Target, a winged helix-turn-helix domain-containing protein from Leuconostoc lactis: MRSTEVLHLSQKEYALLSIFIQHPQKVLTYAVLLRNIWGTHLLQGQNDTLRVTVAHLRRKIGTNAGQQYIGTDVGVGYRWLSPVIMHALLEQ

Starting antibody Fv: VH: EVQLQQSGAEVVRSGASVKLSCTASGFTHTFYFMHWVKQRPEKGLEWIGWILASRLINYVPKFQGKATMTADTSSNTAYLQLSSLTSEDTAVYYCNALMFLLFGIIDYWGQGTLVTVSA VL: DIVMTQSQKFMSTSVGDRVSITCKASQNVDGSLAWYQQKPGQSPKLMIYSADNRQTGVPDRFTGSGSGTDFTLTISNMQSEDLADYFCQQNNYPPYTFGAGTKLELK

Computed backbone of the complex, before any changes:
């Protein structure tokens, strides 16, 4: 668990984190994330853009005891992996 | 119904410190990023940073050492402390709760707190 | 820091006019741009987020457009309640800087 930490997020990373922590353990599909954060107008390279943004966010928020906050459901989407980890992020 | 209530106006001496508060009520969501924004008539709006539940913080570098953001989740209150006050710190300070949702966004602002720094 | 330039500090307008307010970023911010409205004595109000998404409750006469470095807020059929200061803000890279604002005034 990180104590107070300076964290520089882009708007897309901010939006991803915001959405994930409100939907713990729910699989959010690639399509849902792309539509909500990039809009329906991004047609080319959409999955690559999402993948890169998730990778950057993962690096910035780190892990808790070796466990990532964001899991990949291969071929489907991503999910926020733990209500406990979410509580610790919000409460401390 | 949703409200961010900020603490009252402050008149403080140069060199002193002041701590401003922003209390959230009426929210149905479990959390939000709290932003702080400084406004001076001739300099416009300046983003200071955000805090998420006292754990994650993002600051503008020029406010590091000047501004300290904290939060108390048990009272739904965010704080902004300004230190070593100078006339350049005279401004209105806003808190701003901002969250992206599926199919939407929350964006609420407090009423602002005027800080006046006297010599 | 990314500098956000609103070249027009004041714009004179009339009810019913089509008004376009511009904002230029000093570097590419993709579509991470917000537009805020502020009336005298009030807090800013979010009008447009992510360049072209209208916030809930904002009339459809407000339209955001642009990407990269050049952005526009357009008000079709200007109403008297639209007289305010309008600020752009980039939020792609910290610090999330604001433009200096554009004030709409009646002719």
């Amino acid at each position: 668990m990180r104590s107070t930490e300076v964290l520089h997020l882009s708007q897309k990373e901010y939006a991803l984190l915001s959405i994930f922590i409100q939907h713990p353990q729910k699989v959010l599909t690639y399509a849902v994330l792309l539509r909500n954060i990039w809009g329906t107008h991004l047609l080319q390279g959409q999955n690559d853009t999402l993948r890169v943004t998730v990778a950057h966010l993962r690096r910035k928020i780190g892990t808790n005891a070796g466990q990532q906050y964001i899991g990949t459901d291969v071929g489907v989407g991503y999910r926020w992996l733990s209500p406990v980890i979410m509580h610790a992020l919000l409460e401390q | 119904e949703v409200q961010l209530q900020q603490s009252g106006a402050e008149v403080v001496r140069s060199g002193a410190s002041v701590k401003l508060s922003c209390t959230a009520s009426g929210f149905t969501h479990t959390f939000y990023f709290m932003h702080w924004v400084k406004q001076r008539p001739e300099k416009g709006l300046e983003w200071i940073g955000w805090i998420l539940a006292s754990r994650l913080i993002n600051y503008v570098p020029k406010f590091q050492g000047k501004a300290t953001m904290t939060a108390d989740t048990s009272s739904n209150t965010a704080y902004l402390q300004l230190s070593s006050l100078t006339s350049e710190d005279t401004a209105v300070y806003y808190c701003n709760a901002l969250m992206f949702l599926l199919f939407g966004i929350i964006d609420y602002w407090g009423q602002g707190t005027l800080v006046t720094v006297s010599a | 820091d990314i500098v956000m330039t609103q070249s027009q500090k004041f714009m004179s307008t009339s009810v019913g006019d089509r008004v376009s307010i511009t904002c230029k970023a000093s570097q590419n911010v993709d579509g991470s741009l917000a537009w805020y409205q502020q009336k005298p004595g009030q807090s800013p109000k979010l009008m447009i987020y992510s360049a072209d998404n209208r916030q809930t409750g904002v009339p459809d006469r407000f339209t955001g457009s642009g990407s990269g470095t050049d952005f526009t807020l357009t008000i079709s059929n200007m109403q008297s309640e639209d007289l305010a200061d309008y600020f752009c803000q980039q939020n792609n890279y910290p610090p999330y800087t604001f433009g200096a604002g554009t004030k709409l005034e009646l002719k």

The site runs from the target's N-terminal loop, R2 to S10, along the helix carrying Q11, Y14, S18 and Q22, and reaches N36 and the C-terminal tail. Heavy CDR-H2 lies along the loop, heavy CDR-H1 and CDR-H3 cover the helix, and the light chain meets the target near H8 and Q11. Numbering is sequential along each chain.

All structures and binding effects here are model predictions, and experiments might show something different. The starting antibody is the first parent sequence.

## Trial 1: CDR-H2 and CDR-H3

The predicted verdict on heavy Y59L/M99L/L101V is essentially unchanged binding. Heavy M99 rests against target S18 and Q22, and heavy L101 against Q22, whereas their shorter replacements only graze the helix. Heavy 59 is peripheral either way. These contacts seem dispensable, and the parent sequence stays.

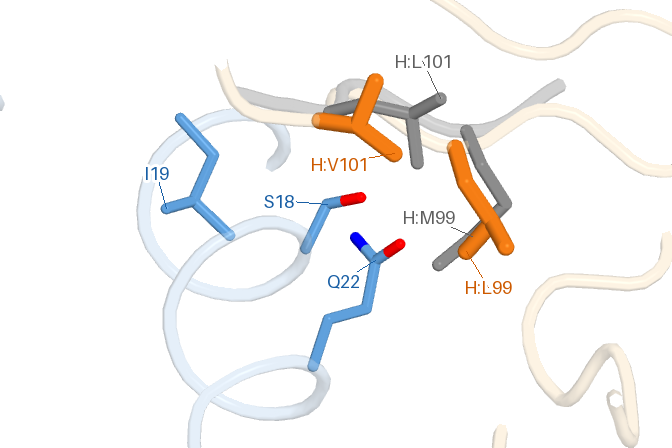
Heavy M99L/L101V beside target S18, I19 and Q22, with old side chains gray, new ones orange and target residues blue. Here and below, any dashes link polar atoms that lie close in one sampled model; the text goes by what most predictions agree on, which may be fewer bonds.

## Trial 2: Two aromatics and a proline

In the heavy F33M/F100H and light P94A variant, predicted recognition is poorer than in the parent sequence. Both phenylalanines originally lie against target Y14, and light P94 against target H8. Losing the nonpolar rings may be costly, but the variant has no reliable modelled complex to confirm this.

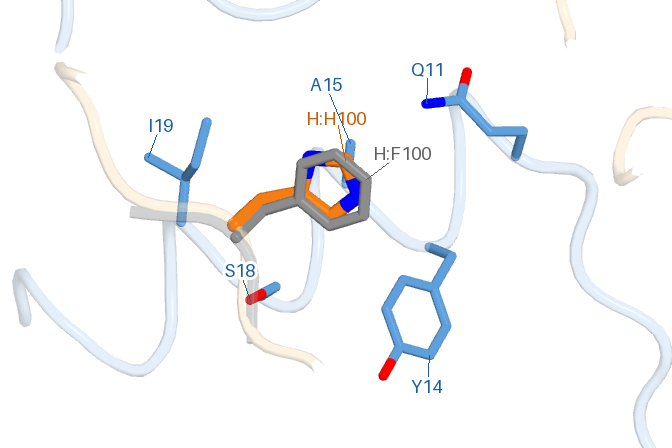
Heavy F100H with target Q11, Y14, A15, S18 and I19.

## Trial 3: Added polar groups

Modelled against the target, heavy F33Y/S54N/I57T loses affinity. Heavy F33 normally covers target Y14, L17 and S18, while heavy S54 and I57 sit near target T4. A hydroxyl at heavy 33 might fit that largely nonpolar patch poorly, though the variant's placement is too uncertain to tell.

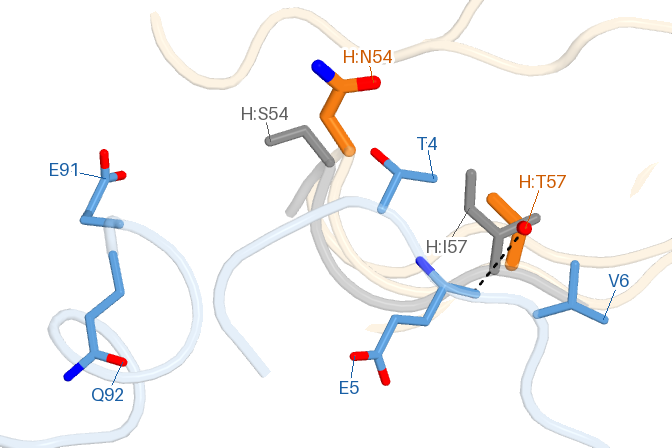
Heavy S54N/I57T near target T4, E5, V6, E91 and Q92.

## Trial 4: Conservative exchanges

The computed verdict on heavy I57V/N58D/L102I is improved binding. Heavy V57 keeps the backbone hydrogen bonds to target E5 and L7 and adds contact with V6. Heavy D58 loses a bond to the target L7 backbone but keeps the one to target H8, a plausible partner for a carboxylate. Heavy I102 gives up packing on target I19 and N36, stays against H23, and bonds to N36 through its backbone.

The credit cannot be divided, and all three substitutions enter the parent sequence.

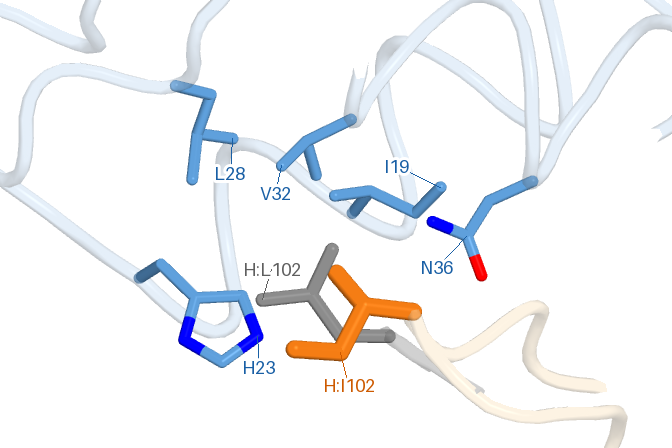
Heavy L102I among target I19, H23, L28, V32 and N36.

## Trial 5: Larger side chains

With heavy F33Y/L98F and light P94Q, predicted recognition is far poorer than in the parent sequence. Heavy F33 and L98 both press on target Y14, and light P94 on target H8 and L9. Extra bulk could crowd the tyrosine, but no dependable structure emerges.

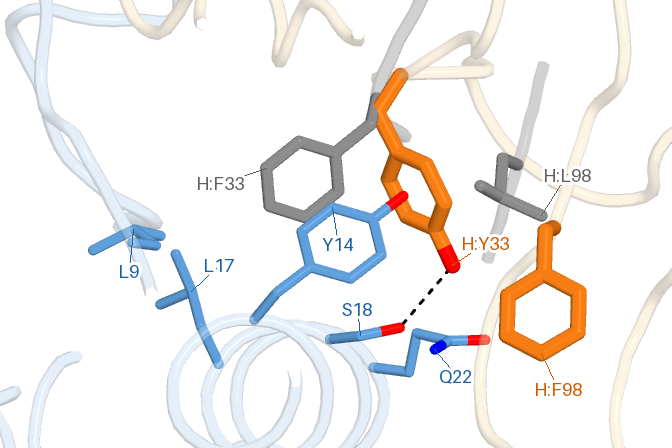
Heavy F33Y/L98F around target L9, Y14, L17, S18 and Q22.

## Trial 6: CDR-H3 and CDR-L1

Heavy F100Y/F103G with light G31N shows a computed gain in affinity. Heavy Y100 retains the ring's packing on target Q11, Y14 and A15, and adds a side-chain hydrogen bond to Q11 and a backbone one to Q22. Heavy F103 only brushes target N36, whereas glycine bonds to it through the backbone. Light N31 reaches target K12, making a hydrogen bond where glycine had no stable contact.

These polar partners plausibly explain the gain together, and all three substitutions are carried forward.

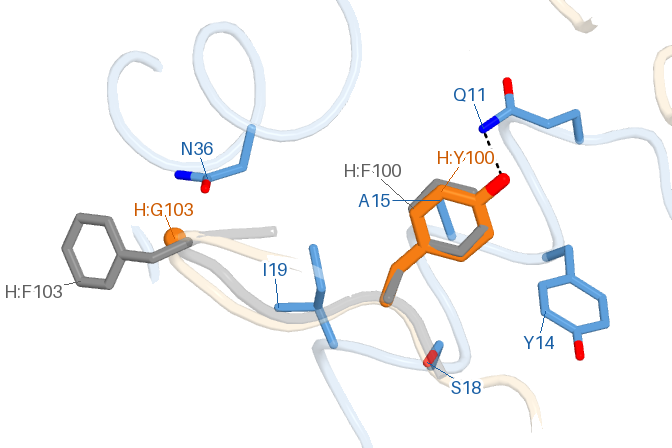
Heavy F100Y/F103G with target Q11, Y14, A15, S18, I19 and N36.

## Trial 7: Nonpolar replacements

The predicted verdict on heavy F33L/Y100F with light N31I is greatly reduced binding. Heavy F100 and light I31 cannot make the side-chain bonds to target Q11 and K12, and light S32 also loses its bond to Q11. Heavy L33 touches target I21 but leaves L9 and L17. Both polar recognition and packing appear to suffer.

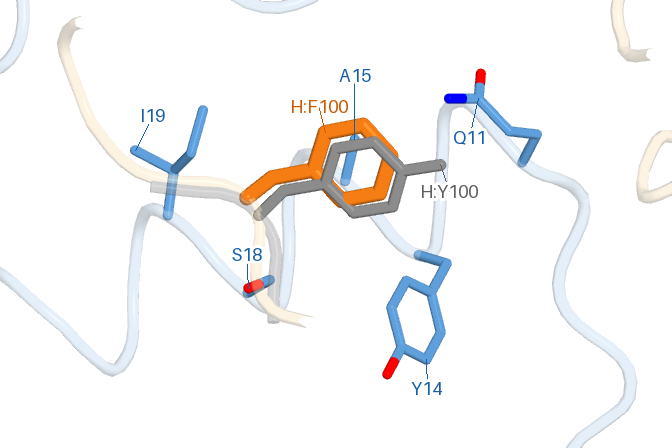
Heavy Y100F beside target Q11, Y14, A15, S18 and I19.

## Trial 8: Position 33 and CDR-L1

In the heavy F33W and light N31P variant, modelled recognition falls below that of the parent sequence. Tryptophan touches the same target residues as phenylalanine, so its contacts reveal no defect. Light P31 rests against target K12 without the hydrogen bond, and heavy Y100 loses packing on target Q11. Those losses may matter, though the larger ring is not cleared.

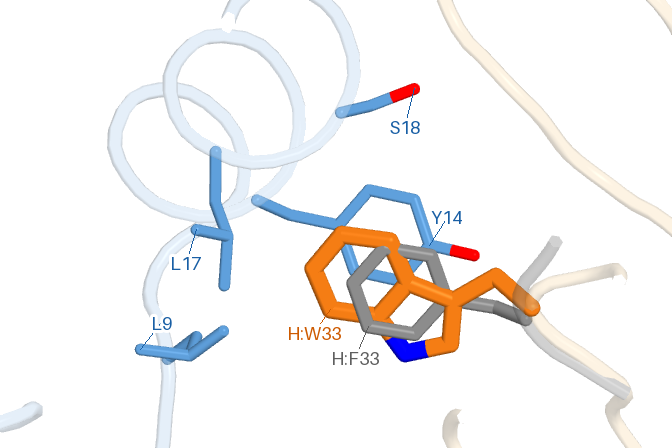
Heavy F33W against target L9, Y14, L17 and S18.

## Trial 9: Side chains and backbone

For heavy Y59P/L98A/G103S, the prediction is a large loss in affinity. Heavy A98 keeps the backbone bond to target Y14 but lacks leucine's packing, and heavy S103 loses glycine's bond to target N36. Heavy P59 drops a faint contact with target H8. The antibody shifts, and backbone bonds from heavy R55 and V57 to the target's N-terminal loop break, perhaps because proline distorts CDR-H2.

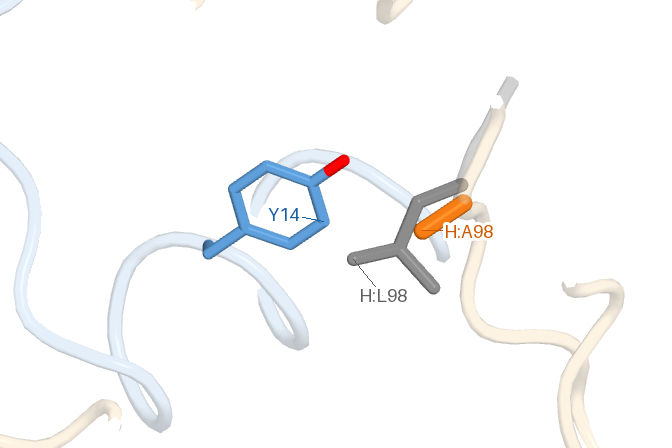
Heavy L98A next to target Y14.

## Trial 10: Positions 58 and 103

The computed verdict on heavy D58Y/G103E is reduced binding. Heavy Y58 still leans on target H8 but loses aspartate's hydrogen bond and its contact with L7. Heavy E103, like serine, fails to keep the backbone bond to target N36. Glycine's flexibility may suit this part of the loop.

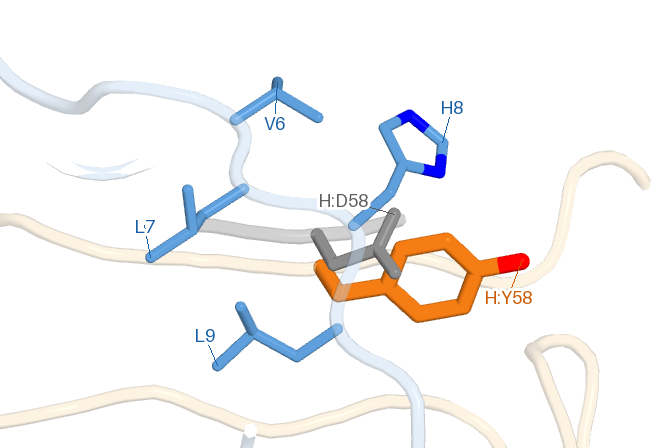
Heavy D58Y near target V6, L7, H8 and L9.

## Trial 11: Around the rim

With heavy L56N/L101Y and light P94N, predicted recognition about equals that of the parent sequence. Heavy N56 touches target L7 as leucine does, heavy Y101 settles against target Q22 where leucine only brushes it, and light N94 trades packing on target H8 for a hydrogen bond. New contacts evidently need not add up to a gain, and nothing is carried forward.

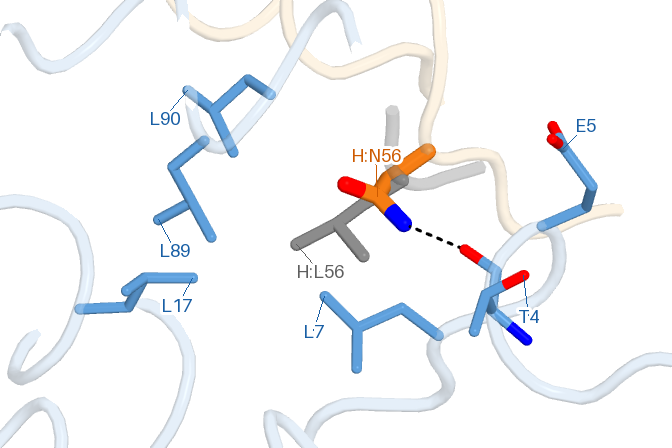
Heavy L56N with target T4, E5, L7, L17, L89 and L90.

## Trial 12: CDR-H1 and CDR-L3

Heavy H35F with light N91R/P94L gives a large modelled loss in affinity. In the parent sequence, heavy H35 hydrogen-bonds to target Y14, light N91 lies against target Q11 with a backbone bond, and light P94 touches target H8. Phenylalanine cannot replace the histidine's bond, and arginine may be too bulky, but without a credible complex these remain guesses.

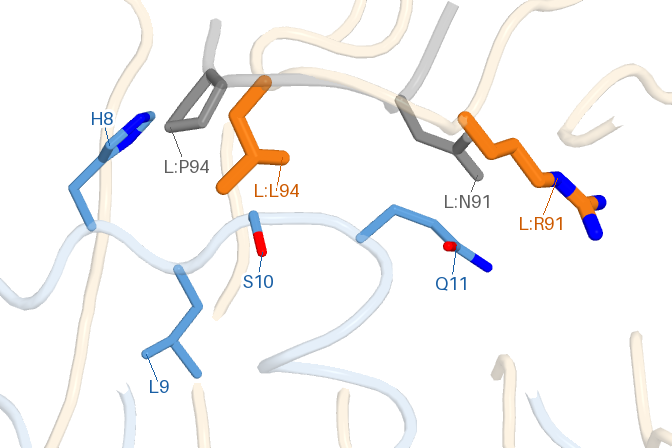
Light N91R/P94L beside target H8, L9, S10 and Q11.

## Trial 13: Along the helix

The predicted verdict on heavy F31L/L98E/Y100L is much weaker binding. Heavy L31 keeps target I21 and adds M86 and Q22. Heavy E98 hydrogen-bonds to target Y14 but gives up leucine's packing. Heavy L100 loses target Q11 and Y14, and the light-chain bonds to Q11 and K12 disappear too. Stripping nonpolar cover from Y14 while adding a nearby charge is a likely cost.

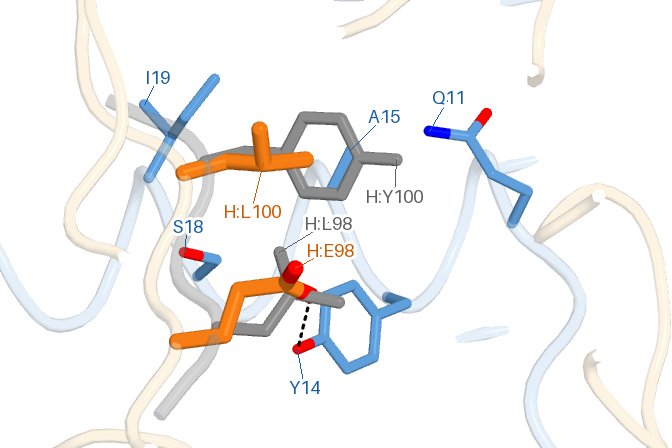
Heavy L98E/Y100L with target Q11, Y14, A15, S18 and I19.

## Trial 14: Positions 57 and 101

In the heavy V57I/L101P variant, computed recognition is poorer than in the parent sequence. Isoleucine makes the same contacts as valine, and heavy 101 stays marginal. Nearby, heavy Y100 loses packing on target Q11 and heavy I102 on target N36. Since valine and tyrosine appear tolerated at heavy 101, proline's backbone constraint is a reasonable suspect.

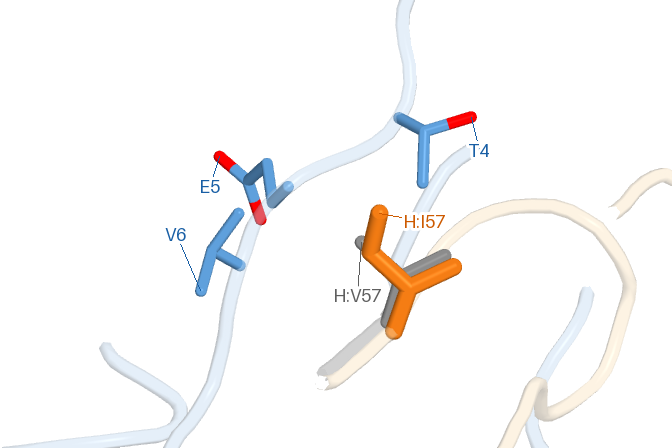
Heavy V57I beside target T4, E5 and V6.

## Trial 15: CDR-H2 and CDR-L3

Heavy R55H with light N92G/Y96A is predicted to lose affinity. Heavy H55 lacks arginine's packing on target L89 and the backbone bond to target E5. Light A96 cannot reach the target L9 backbone as tyrosine's hydroxyl does, while light 92 remains peripheral. The antibody shifts, possibly because it loses both anchors on the N-terminal loop.

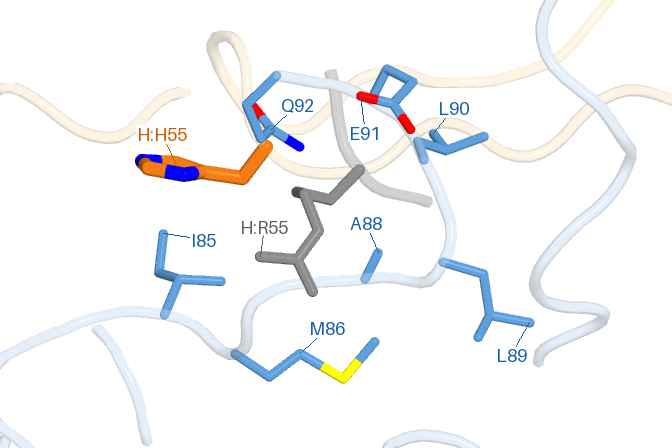
Heavy R55H near the target's tail, I85, M86 and A88 to Q92.

## Trial 16: Redistributed bulk

The modelled verdict on heavy F33S/L52W/L56F is greatly reduced binding. Heavy S33 gains a hydrogen bond to target Y14 but abandons L9, L17 and S18. Heavy W52 touches target L17 and I21 as leucine does, and heavy F56 adds target E5 to L7. The new contacts apparently cannot replace the broad cover of heavy F33.

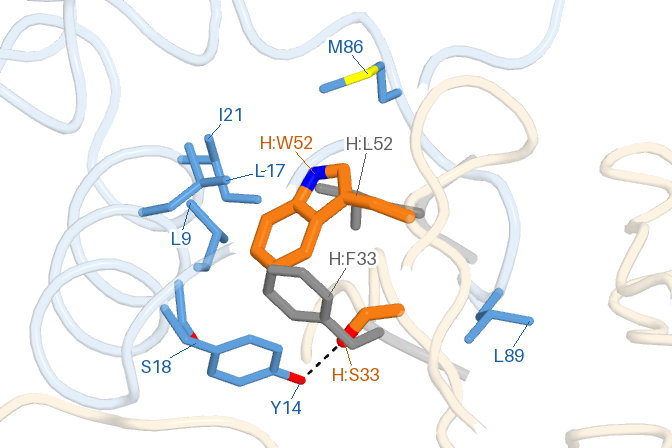
Heavy F33S/L52W among target L9, Y14, L17, S18, I21, M86 and L89.

## Trial 17: Smaller residues in CDR-H2

With heavy A53G/V57A, predicted recognition improves over the parent sequence. Heavy A57 sheds packing on target T4 and V6 but keeps its backbone bonds to E5 and L7. Heavy 53 only skims the tail before and after. Heavy F31 gains target Q22, H87 and E91, although heavy Y100 and light N91 lose some contact with target Q11.

The substituted residues' own contacts do not explain the gain; a slimmer loop may let the tail settle closer. Both substitutions join the parent sequence.

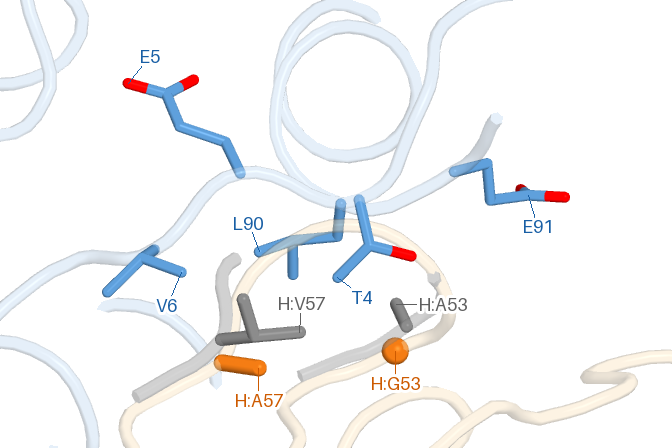
Heavy A53G/V57A with target T4, E5, V6, L90 and E91.

## Trial 18: Polarity in CDR-H2

Heavy L52K/L56H/D58M brings a large computed loss in affinity. In the parent sequence, heavy L52 nestles against target L17, I21 and L90, heavy L56 against E5, L89 and L90, and heavy D58 bonds to target H8. Lysine seems ill suited to that hydrophobic patch, and methionine lacks the carboxylate, but the variant cannot be placed reliably enough to check.

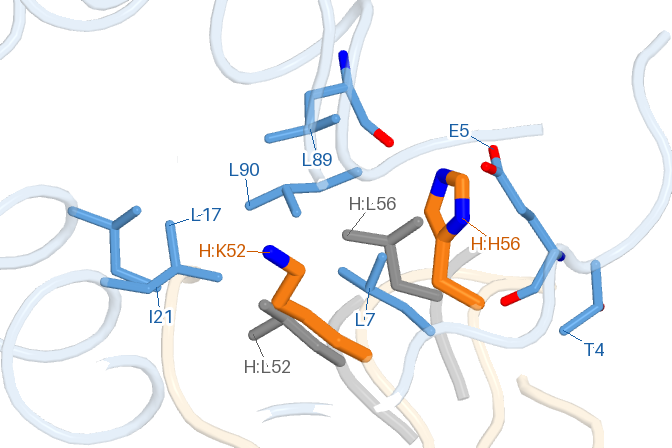
Heavy L52K/L56H laid onto the parent sequence's pose, with target T4, E5, L7, L17, I21, L89 and L90.

## The resulting antibody

The best design comes from trial 17 and carries heavy A53G/I57A/N58D/F100Y/L102I/F103G and light G31N. Its interface is modelled with confidence, and its predicted binding is far better than that of the starting antibody.

Final sequence: VH: EVQLQQSGAEVVRSGASVKLSCTASGFTHTFYFMHWVKQRPEKGLEWIGWILGSRLADYVPKFQGKATMTADTSSNTAYLQLSSLTSEDTAVYYCNALMYLIGGIIDYWGQGTLVTVSA VL: DIVMTQSQKFMSTSVGDRVSITCKASQNVDNSLAWYQQKPGQSPKLMIYSADNRQTGVPDRFTGSGSGTDFTLTISNMQSEDLADYFCQQNNYPPYTFGAGTKLELK

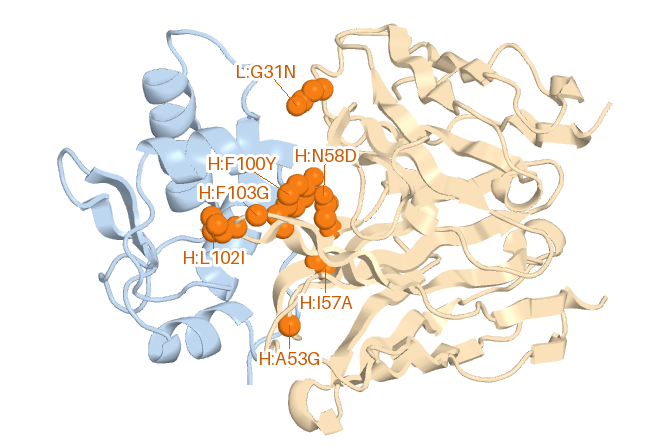
The whole final complex, with the target pale blue, the antibody pale orange and side chains that differ from the start as orange spheres.

## What this target wants

No substitution is tested alone, so these preferences are inferred from combinations. The predictions favor a close fit around target Y14: phenylalanine at heavy 33, leucine at heavy 98 and a hydrogen-bonding histidine at heavy 35. Every variant altering one of these fares worse. Leucine at heavy 52 suits target L17, I21 and L90.

Around that core, they favor specific polar partners: heavy Y100 for target Q11, light N31 for K12, heavy D58 for H8 and light Y96 for the L9 backbone. Heavy R55 links the target's N-terminal loop to its tail, and heavy I102 lies against target I19 and H23. Small residues suit heavy 57 and 103, which bond through the backbone, and heavy 53 beside the tail.

Heavy 56, 59, 99 and 101 and light 94 tolerate some changes. The predictions argue against resizing the residues around target Y14, putting charge at heavy 52 or 98, introducing proline into these loops, and replacing the polar partners with nonpolar side chains.